The target is the regulatory protein YlbF: MYATMESVRLQSEAQQLAEMILQSETAENYRNCYKRLQEDEEAGRIIRSFIKIKEQYEDVQRFGKYHPDYREISRKMREIKRELDLNDKVADFKRAENELQSILDEVSVEIGTAVSEHVKVPTGNPYFDGLSSCGGGCGSGGSCGCKVS

The starting nanobody, numbered sequentially along its chain, is: AVQLQASGGGFVQPGGSLRLSCAASGFTDDLDAMGWFRQAPGKEREFVSAIDLILDTTYYADSVKGRFTISRDNSKNTVYLQMNSLRAEDTATYYCAALKRFRGSRLKPKEVDYWGQGTQVTVSS

Folding the sequences together gives this model.
Amino acid sequence: MYATMESVRLQSEAQQLAEMILQSETAENYRNCYKRLQEDEEAGRIIRSFIKIKEQYEDVQRFGKYHPDYREISRKMREIKRELDLNDKVADFKRAENELQSILDEVSVEIGTAVSEHVKVPTGNPYFDGLSSCGGGCGSGGSCGCKVS
Amino acid sequence: AVQLQASGGGFVQPGGSLRLSCAASGFTDDLDAMGWFRQAPGKEREFVSAIDLILDTTYYADSVKGRFTISRDNSKNTVYLQMNSLRAEDTATYYCAALKRFRGSRLKPKEVDYWGQGTQVTVSS
Repeated sequence: MYATMESVRLQSEAQQLAEMILQSETAENYRNCYKRLQEDEEAGRIIRSFIKIKEQYEDVQRFGKYHPDYREISRKMREIKRELDLNDKVADFKRAENELQSILDEVSVEIGTAVSEHVKVPTGNPYFDGLSSCGGGCGSGGSCGCKVS
Repeated sequence: AVQLQASGGGFVQPGGSLRLSCAASGFTDDLDAMGWFRQAPGKEREFVSAIDLILDTTYYADSVKGRFTISRDNSKNTVYLQMNSLRAEDTATYYCAALKRFRGSRLKPKEVDYWGQGTQVTVSS
């Protein structure tokens, strides 16, 4: 036996939890929205253009306020971002992704909070308060704001 | 022509939370970023957080990362700073800032085109 019986049981329980999440309506909707997005030629064109222009936009931002193309690239970035946001397949996928991420975040917070409360007694300890905030912060994390969607 | 109205400051105990808001009005179409600075008594104004209004990418000072979250509503005229796990060293006047050109990084005060009035945040036992 390469692992303890406790370790094997924990892995089995984690796998069961993952299976429950994968079989959920939220995960099914995510997969359906992803498939529709991949099959949509207009969404595909918009996404490819967005990625290319975003690379250009990040380049002109890094080279500072005097880059001769800053205004033109910034305008193109605004235009393609608007096209991306208005595409219904992109919007549906972003919504489905956010819903699935919310479930994952809630699960992470529940596990983290339960363990922290039983491992270390809270007495106003800044370390424990930081762990609680980290869990909550991860749930609201800028991942939604940092992604294209 | 851009005016920034900051609100939401207050008195809170350590470990508490506050949510600041900053509403932009006037000719806001050219704004590329908004953000927050803070200034404690006797100290220089320091960067807290920023958001790229085109990409929604967020930036944070190391001292607040993981505790503060910047966001905006879909109207793009208001940004928020959710401040969790507040500490005594977070006590400061918080200033909203807006920029016409954003370099995709943490902000320096000299890069700011428009400042709001401050809102006081006091974290005290």

All structures here, and the effect of each sequence change, are computed rather than measured.

The first candidate, p.Arg103Asn, weakens predicted affinity for the target. In the starting design, our baseline, Arg103 of CDR3 only brushes the target's Gln61, Arg62 and Gly64. Asparagine is shorter and uncharged, but the mutant cannot be placed reliably on the target, and such light contacts do not explain the loss.

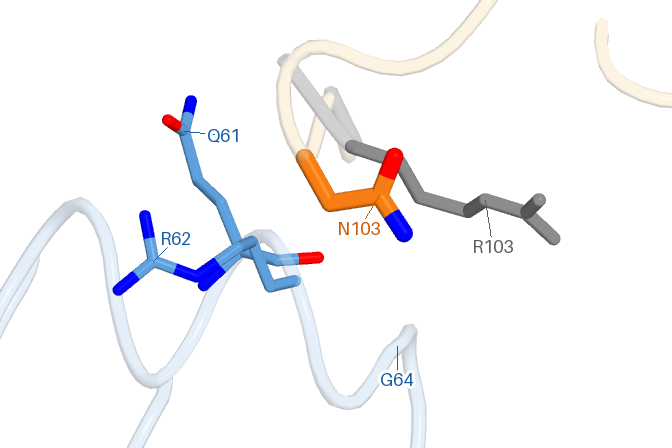
Close-up of p.Arg103Asn laid onto the baseline pose, with the old side chain gray, the new one orange, and target residues Gln61, Arg62 and Gly64 blue. The close-ups each come from a single predicted structure, whose polar contacts are dashed; the text follows the consensus of the predictions, so the two can differ.

As a result of p.Asp32Gly + p.Phe102Tyr, predicted affinity decreases. Asp32 in CDR1 hydrogen-bonds to target Tyr70 and forms a salt bridge with target Arg78, while Phe102 in CDR3 bonds through its backbone to target Gln61 and Tyr70. No dependable pose emerges for the mutant. Losing the carboxylate seems the likelier cause, since tyrosine keeps the same backbone groups, but the mutations are not tested separately.

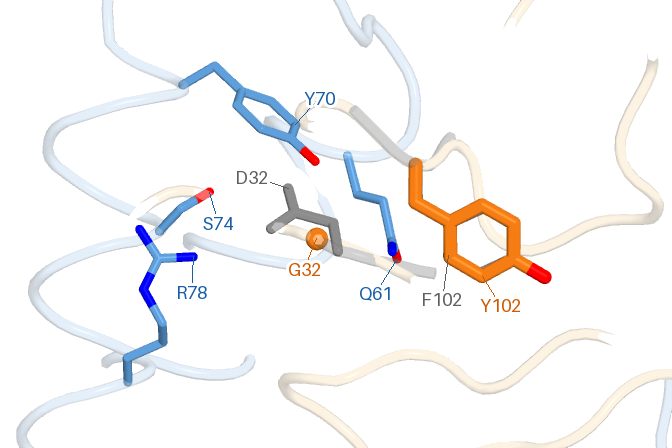
The p.Asp32Gly + p.Phe102Tyr sites with target Gln61, Tyr70, Ser74 and Arg78.

With p.Arg101Ala, the binder is expected to bind much as before. Arg101 in CDR3 rests against target Lys65 and Tyr70 and hydrogen-bonds to the Lys65 backbone. Alanine keeps the packing and loses the bond, while the pose shifts and binder Asp32 gains a hydrogen bond to target Ser74. These changes may offset each other, and the baseline stays as it is.

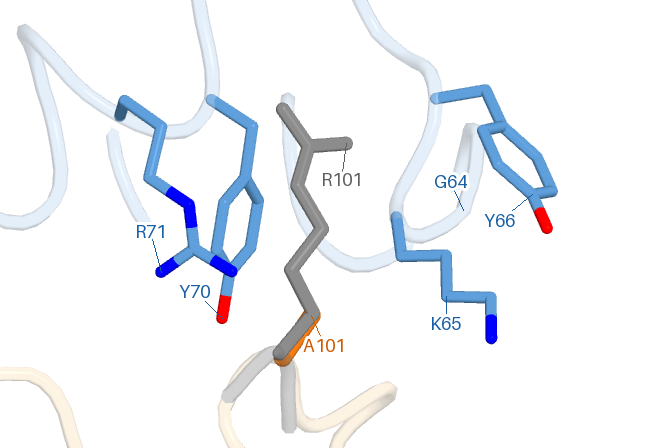
The p.Arg101Ala site with target Gly64, Lys65, Tyr66, Tyr70 and Arg71.

As for p.Leu55Trp + p.Arg101Gln, the binder ends up with worse predicted binding. Leu55 in CDR2 lies against a largely hydrophobic patch formed by target Phe50, Lys54, Tyr57 and Met77. Tryptophan may be too bulky there, and glutamine may not reach the target's Lys65 backbone as arginine does. The mutant's placement is too uncertain to check either idea.

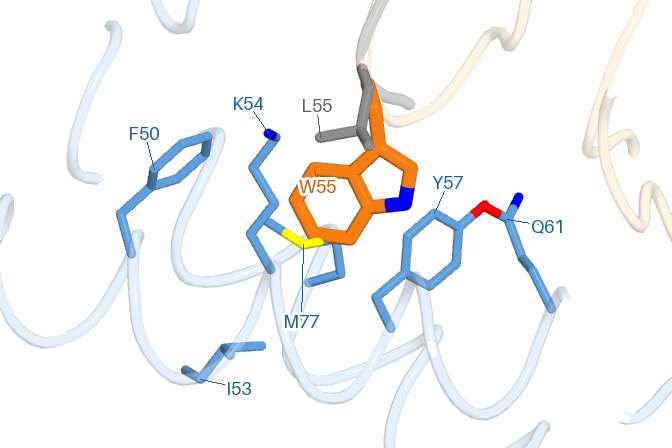
The p.Leu55Trp mutation on the baseline pose, with target residues including Phe50, Lys54, Tyr57 and Met77.

Note that p.Asp52Ser weakens computed affinity. Asp52 in CDR2 hydrogen-bonds to target Tyr57 and Gln61, and with serine there is no convincing pose. A single short hydroxyl probably cannot serve both partners as the two carboxylate oxygens can.

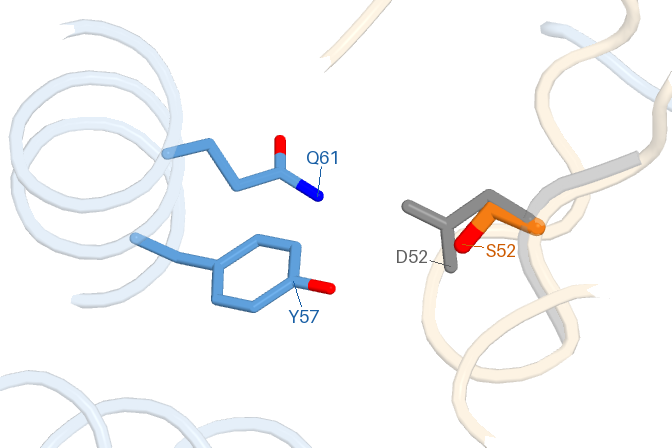
The p.Asp52Ser mutation on the baseline pose, beside target Tyr57 and Gln61.

As a result of p.Ile54Pro + p.Asp56Ser, both in CDR2, modelled affinity falls. Ile54 nestles against target Tyr57, Met77 and Arg78, whereas Asp56 only grazes target Lys81. Proline would alter that hydrophobic contact and constrain the loop, which makes it the natural suspect, but the pair is changed together and the new contacts are unresolved.

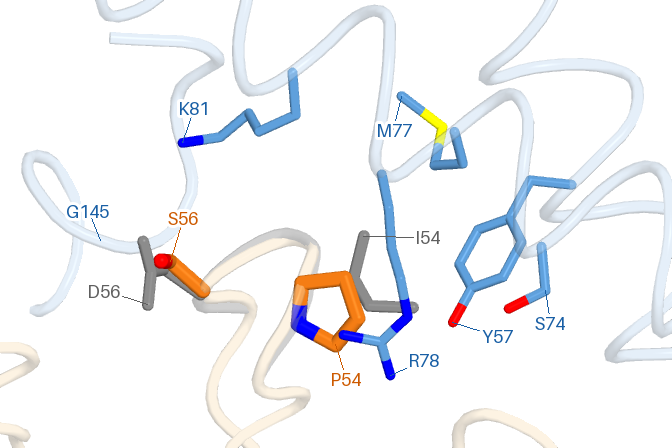
The p.Ile54Pro + p.Asp56Ser pair on the baseline pose, with target residues including Tyr57, Met77, Arg78 and Lys81.

With p.Asp52Ser + p.Leu55Thr, the binder is predicted to bind less avidly, and its position becomes uncertain. The serine is already unfavorable alone. Threonine also puts a smaller, more polar group where leucine meets target Phe50 and Met77, though any added cost cannot be separated out.

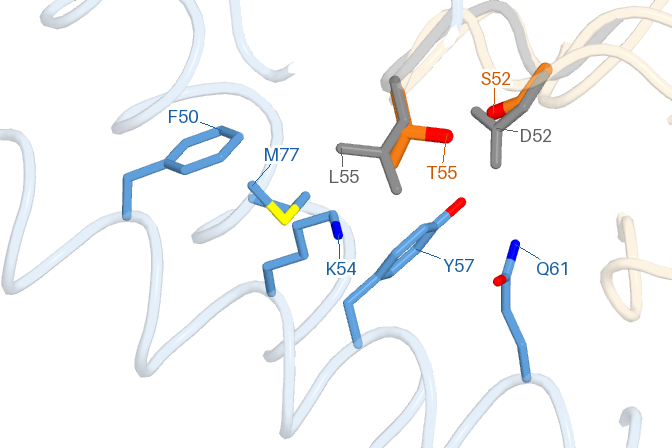
The p.Asp52Ser + p.Leu55Thr pair on the baseline pose, with target Phe50, Lys54, Tyr57, Gln61 and Met77.

As for p.Asp56His + p.Arg103Tyr, computed binding ends up worse. Both original residues make only glancing contact, Asp56 with target Lys81 and Arg103 with target Gln61, Arg62 and Gly64. Two charged side chains give way to rings, but without a trustworthy pose the contacts offer no explanation.

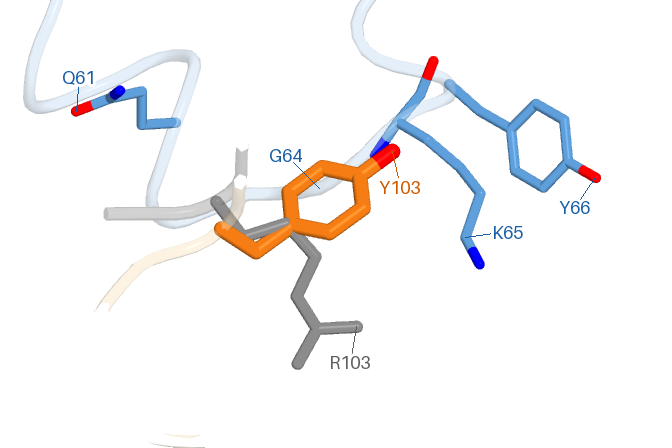
The p.Arg103Tyr mutation on the baseline pose, with target Gln61, Gly64, Lys65 and Tyr66.

Note that p.Asp30Trp lowers predicted affinity. Asp30 in CDR1 is just within reach of target Arg78, and the tryptophan variant has no well-defined placement. An acid near that arginine may help electrostatically even with little direct contact, and a neutral indole would forfeit the attraction.

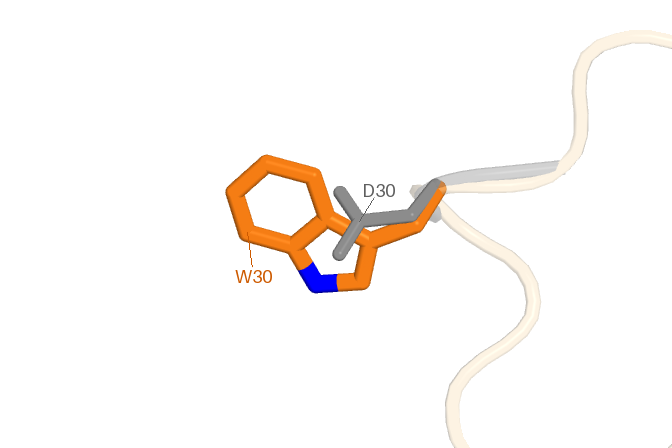
The p.Asp30Trp mutation on the baseline pose, with no target residue close enough to draw.

As a result of p.Leu55Tyr + p.Arg101Leu, expected affinity drops, and the complex cannot be modelled with confidence. Leucine at binder position 101 cannot make arginine's hydrogen bond to target Lys65, but neither can the tolerated alanine. Suspicion therefore leans toward tyrosine crowding the target's Phe50 and Tyr57 patch, although this candidate does not isolate it.

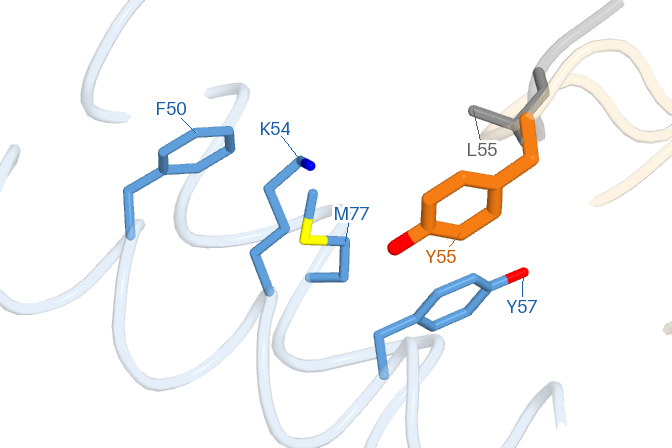
The p.Leu55Tyr site with target Phe50, Lys54, Tyr57 and Met77.

With p.Asp52Met + p.Asp56Ile, the prediction is that the binder may well bind less avidly. Two CDR2 acids become hydrophobic, and no reliable pose results. Methionine is a poor substitute for Asp52 in bonding to target Tyr57 and Gln61, which fits the serine result. The isoleucine's share, near target Lys81, is unknown.

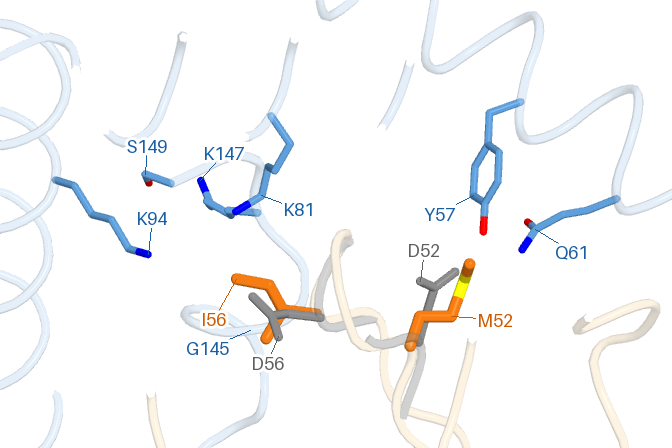
The p.Asp52Met + p.Asp56Ile pair on the baseline pose, with target residues including Tyr57, Gln61 and Lys81.

As for p.Leu31Lys + p.Gly104Pro, the binder ends up with far better predicted binding, and this becomes the baseline. In CDR1, Lys31 keeps the backbone hydrogen bond that leucine makes to target Arg78. In CDR3, Pro104 packs against target Gln61, which glycine hardly reaches. The pose shifts as well: binder Asp30 now leans on target Arg78 and forms a salt bridge with it, and binder Asp32 gains packing against target Tyr70. Proline may stiffen the loop while adding contact surface, and lysine may suit an exposed position better than leucine, but the credit belongs to the pair.

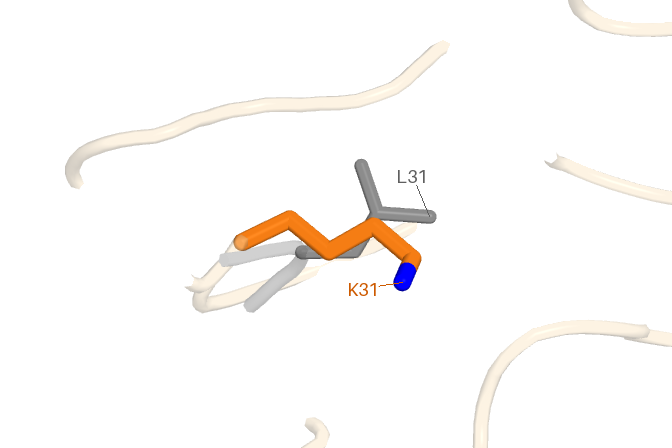
The p.Leu31Lys site, with no target residue near enough to draw.

Note that p.Arg103Tyr, made on this baseline, greatly weakens predicted affinity. In the shifted pose, binder Arg103 hydrogen-bonds to the backbone of target Phe63 and lies against target Gly64. Tyrosine leaves no credible pose, perhaps because a rigid ring cannot follow that backbone as a long, flexible hydrogen-bond donor can. Arginine stays.

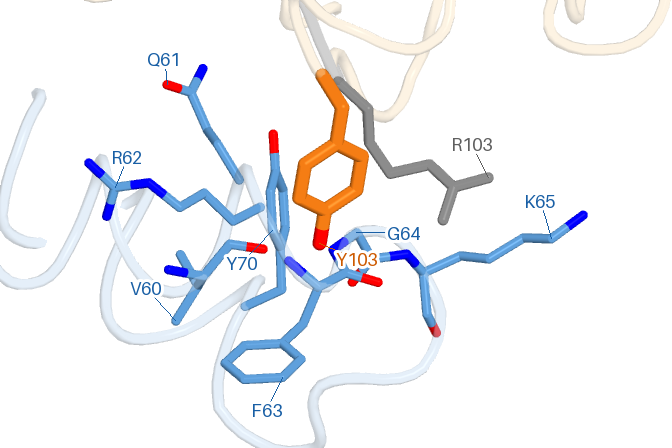
The p.Arg103Tyr mutation on the baseline pose, with target residues including Gln61, Arg62, Phe63 and Gly64.

As a result of p.Arg101Ala, now alongside Lys31 and Pro104, predicted affinity increases. In the baseline, binder Arg101 still bonds to target Lys65, but it also sits close to the positive charge of target Arg71. Alanine keeps the packing against target Lys65 and Tyr70, and binder Arg103 gains packing against target Arg62 and a hydrogen bond to its backbone. Relief of charge repulsion could explain why a mutation that is neutral in the starting pose helps here. It joins the baseline.

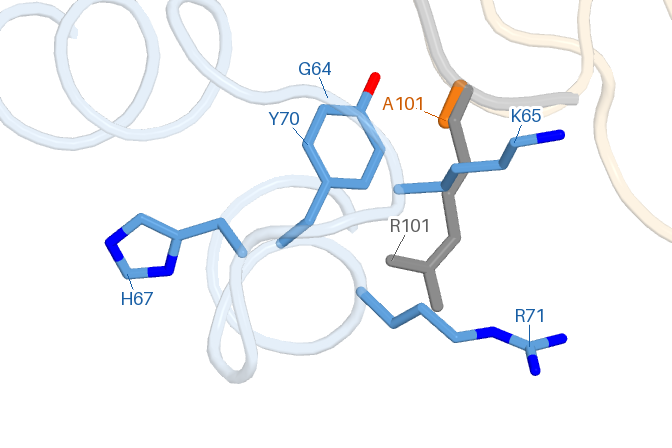
The p.Arg101Ala site with target Gly64, Lys65, His67, Tyr70 and Arg71.

With p.Arg103Thr, the binder is expected to bind less avidly. Binder Arg103 runs along target Arg62, Phe63 and Gly64, bonding to the Arg62 backbone. Threonine still touches Phe63 and bonds to the Gly64 backbone, but loses Arg62. The pose shifts and binder Lys100 gains a backbone hydrogen bond to target Arg71, apparently too little to make up for the shorter reach. The mutation is not kept.

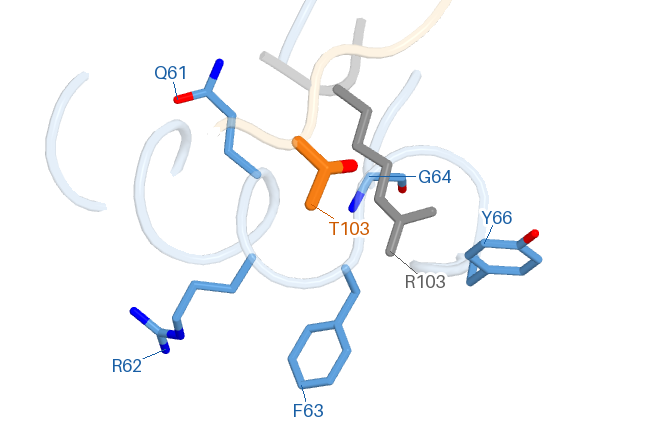
The p.Arg103Thr site with target Gln61, Arg62, Phe63, Gly64 and Tyr66.

The best candidate overall carries p.Leu31Lys + p.Arg101Ala + p.Gly104Pro. It ranks far above the start in predicted binding, and its interface is modelled with moderate confidence.

Its sequence is: AVQLQASGGGFVQPGGSLRLSCAASGFTDDKDAMGWFRQAPGKEREFVSAIDLILDTTYYADSVKGRFTISRDNSKNTVYLQMNSLRAEDTATYYCAALKAFRPSRLKPKEVDYWGQGTQVTVSS

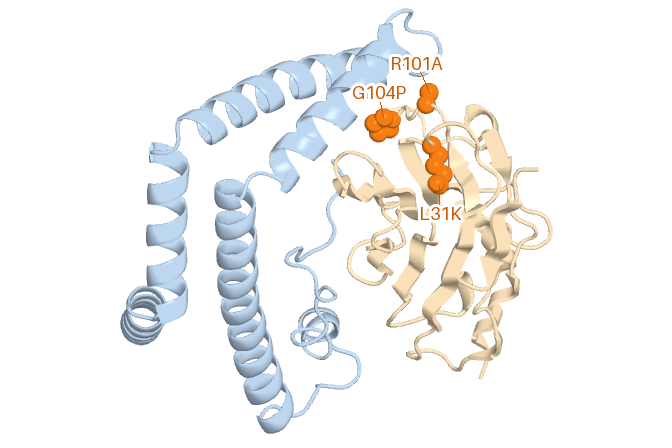
The whole final complex, with the target pale blue, the binder pale orange, and the side chains that differ from the start as orange spheres.

Against YlbF, the predictions favor a binder that engages with all three CDRs. In CDR1 they favor acids at positions 30 and 32 to pair with target Arg78, with Asp32 also bonding to target Tyr70 and Ser74. In CDR2 they favor Asp52 for its hydrogen bonds to target Tyr57 and Gln61, and the medium-sized aliphatic Ile54 and Leu55 over the patch around target Tyr57 and Met77. In CDR3 they favor a small neutral residue at 101, a backbone bond from 102 to target Tyr70, and a long arginine at 103 along target Arg62 to Gly64. Pro104, against target Gln61, is favored in combination with Lys31.

The predictions argue against a positive charge close to target Arg71, against asparagine, threonine or tyrosine at binder position 103, and against trading the acid at 30 for tryptophan or the one at 52 for serine. Glycine at 32, proline at 54, and aromatics or threonine at 55 also look unfavorable, though that evidence comes only from paired mutations.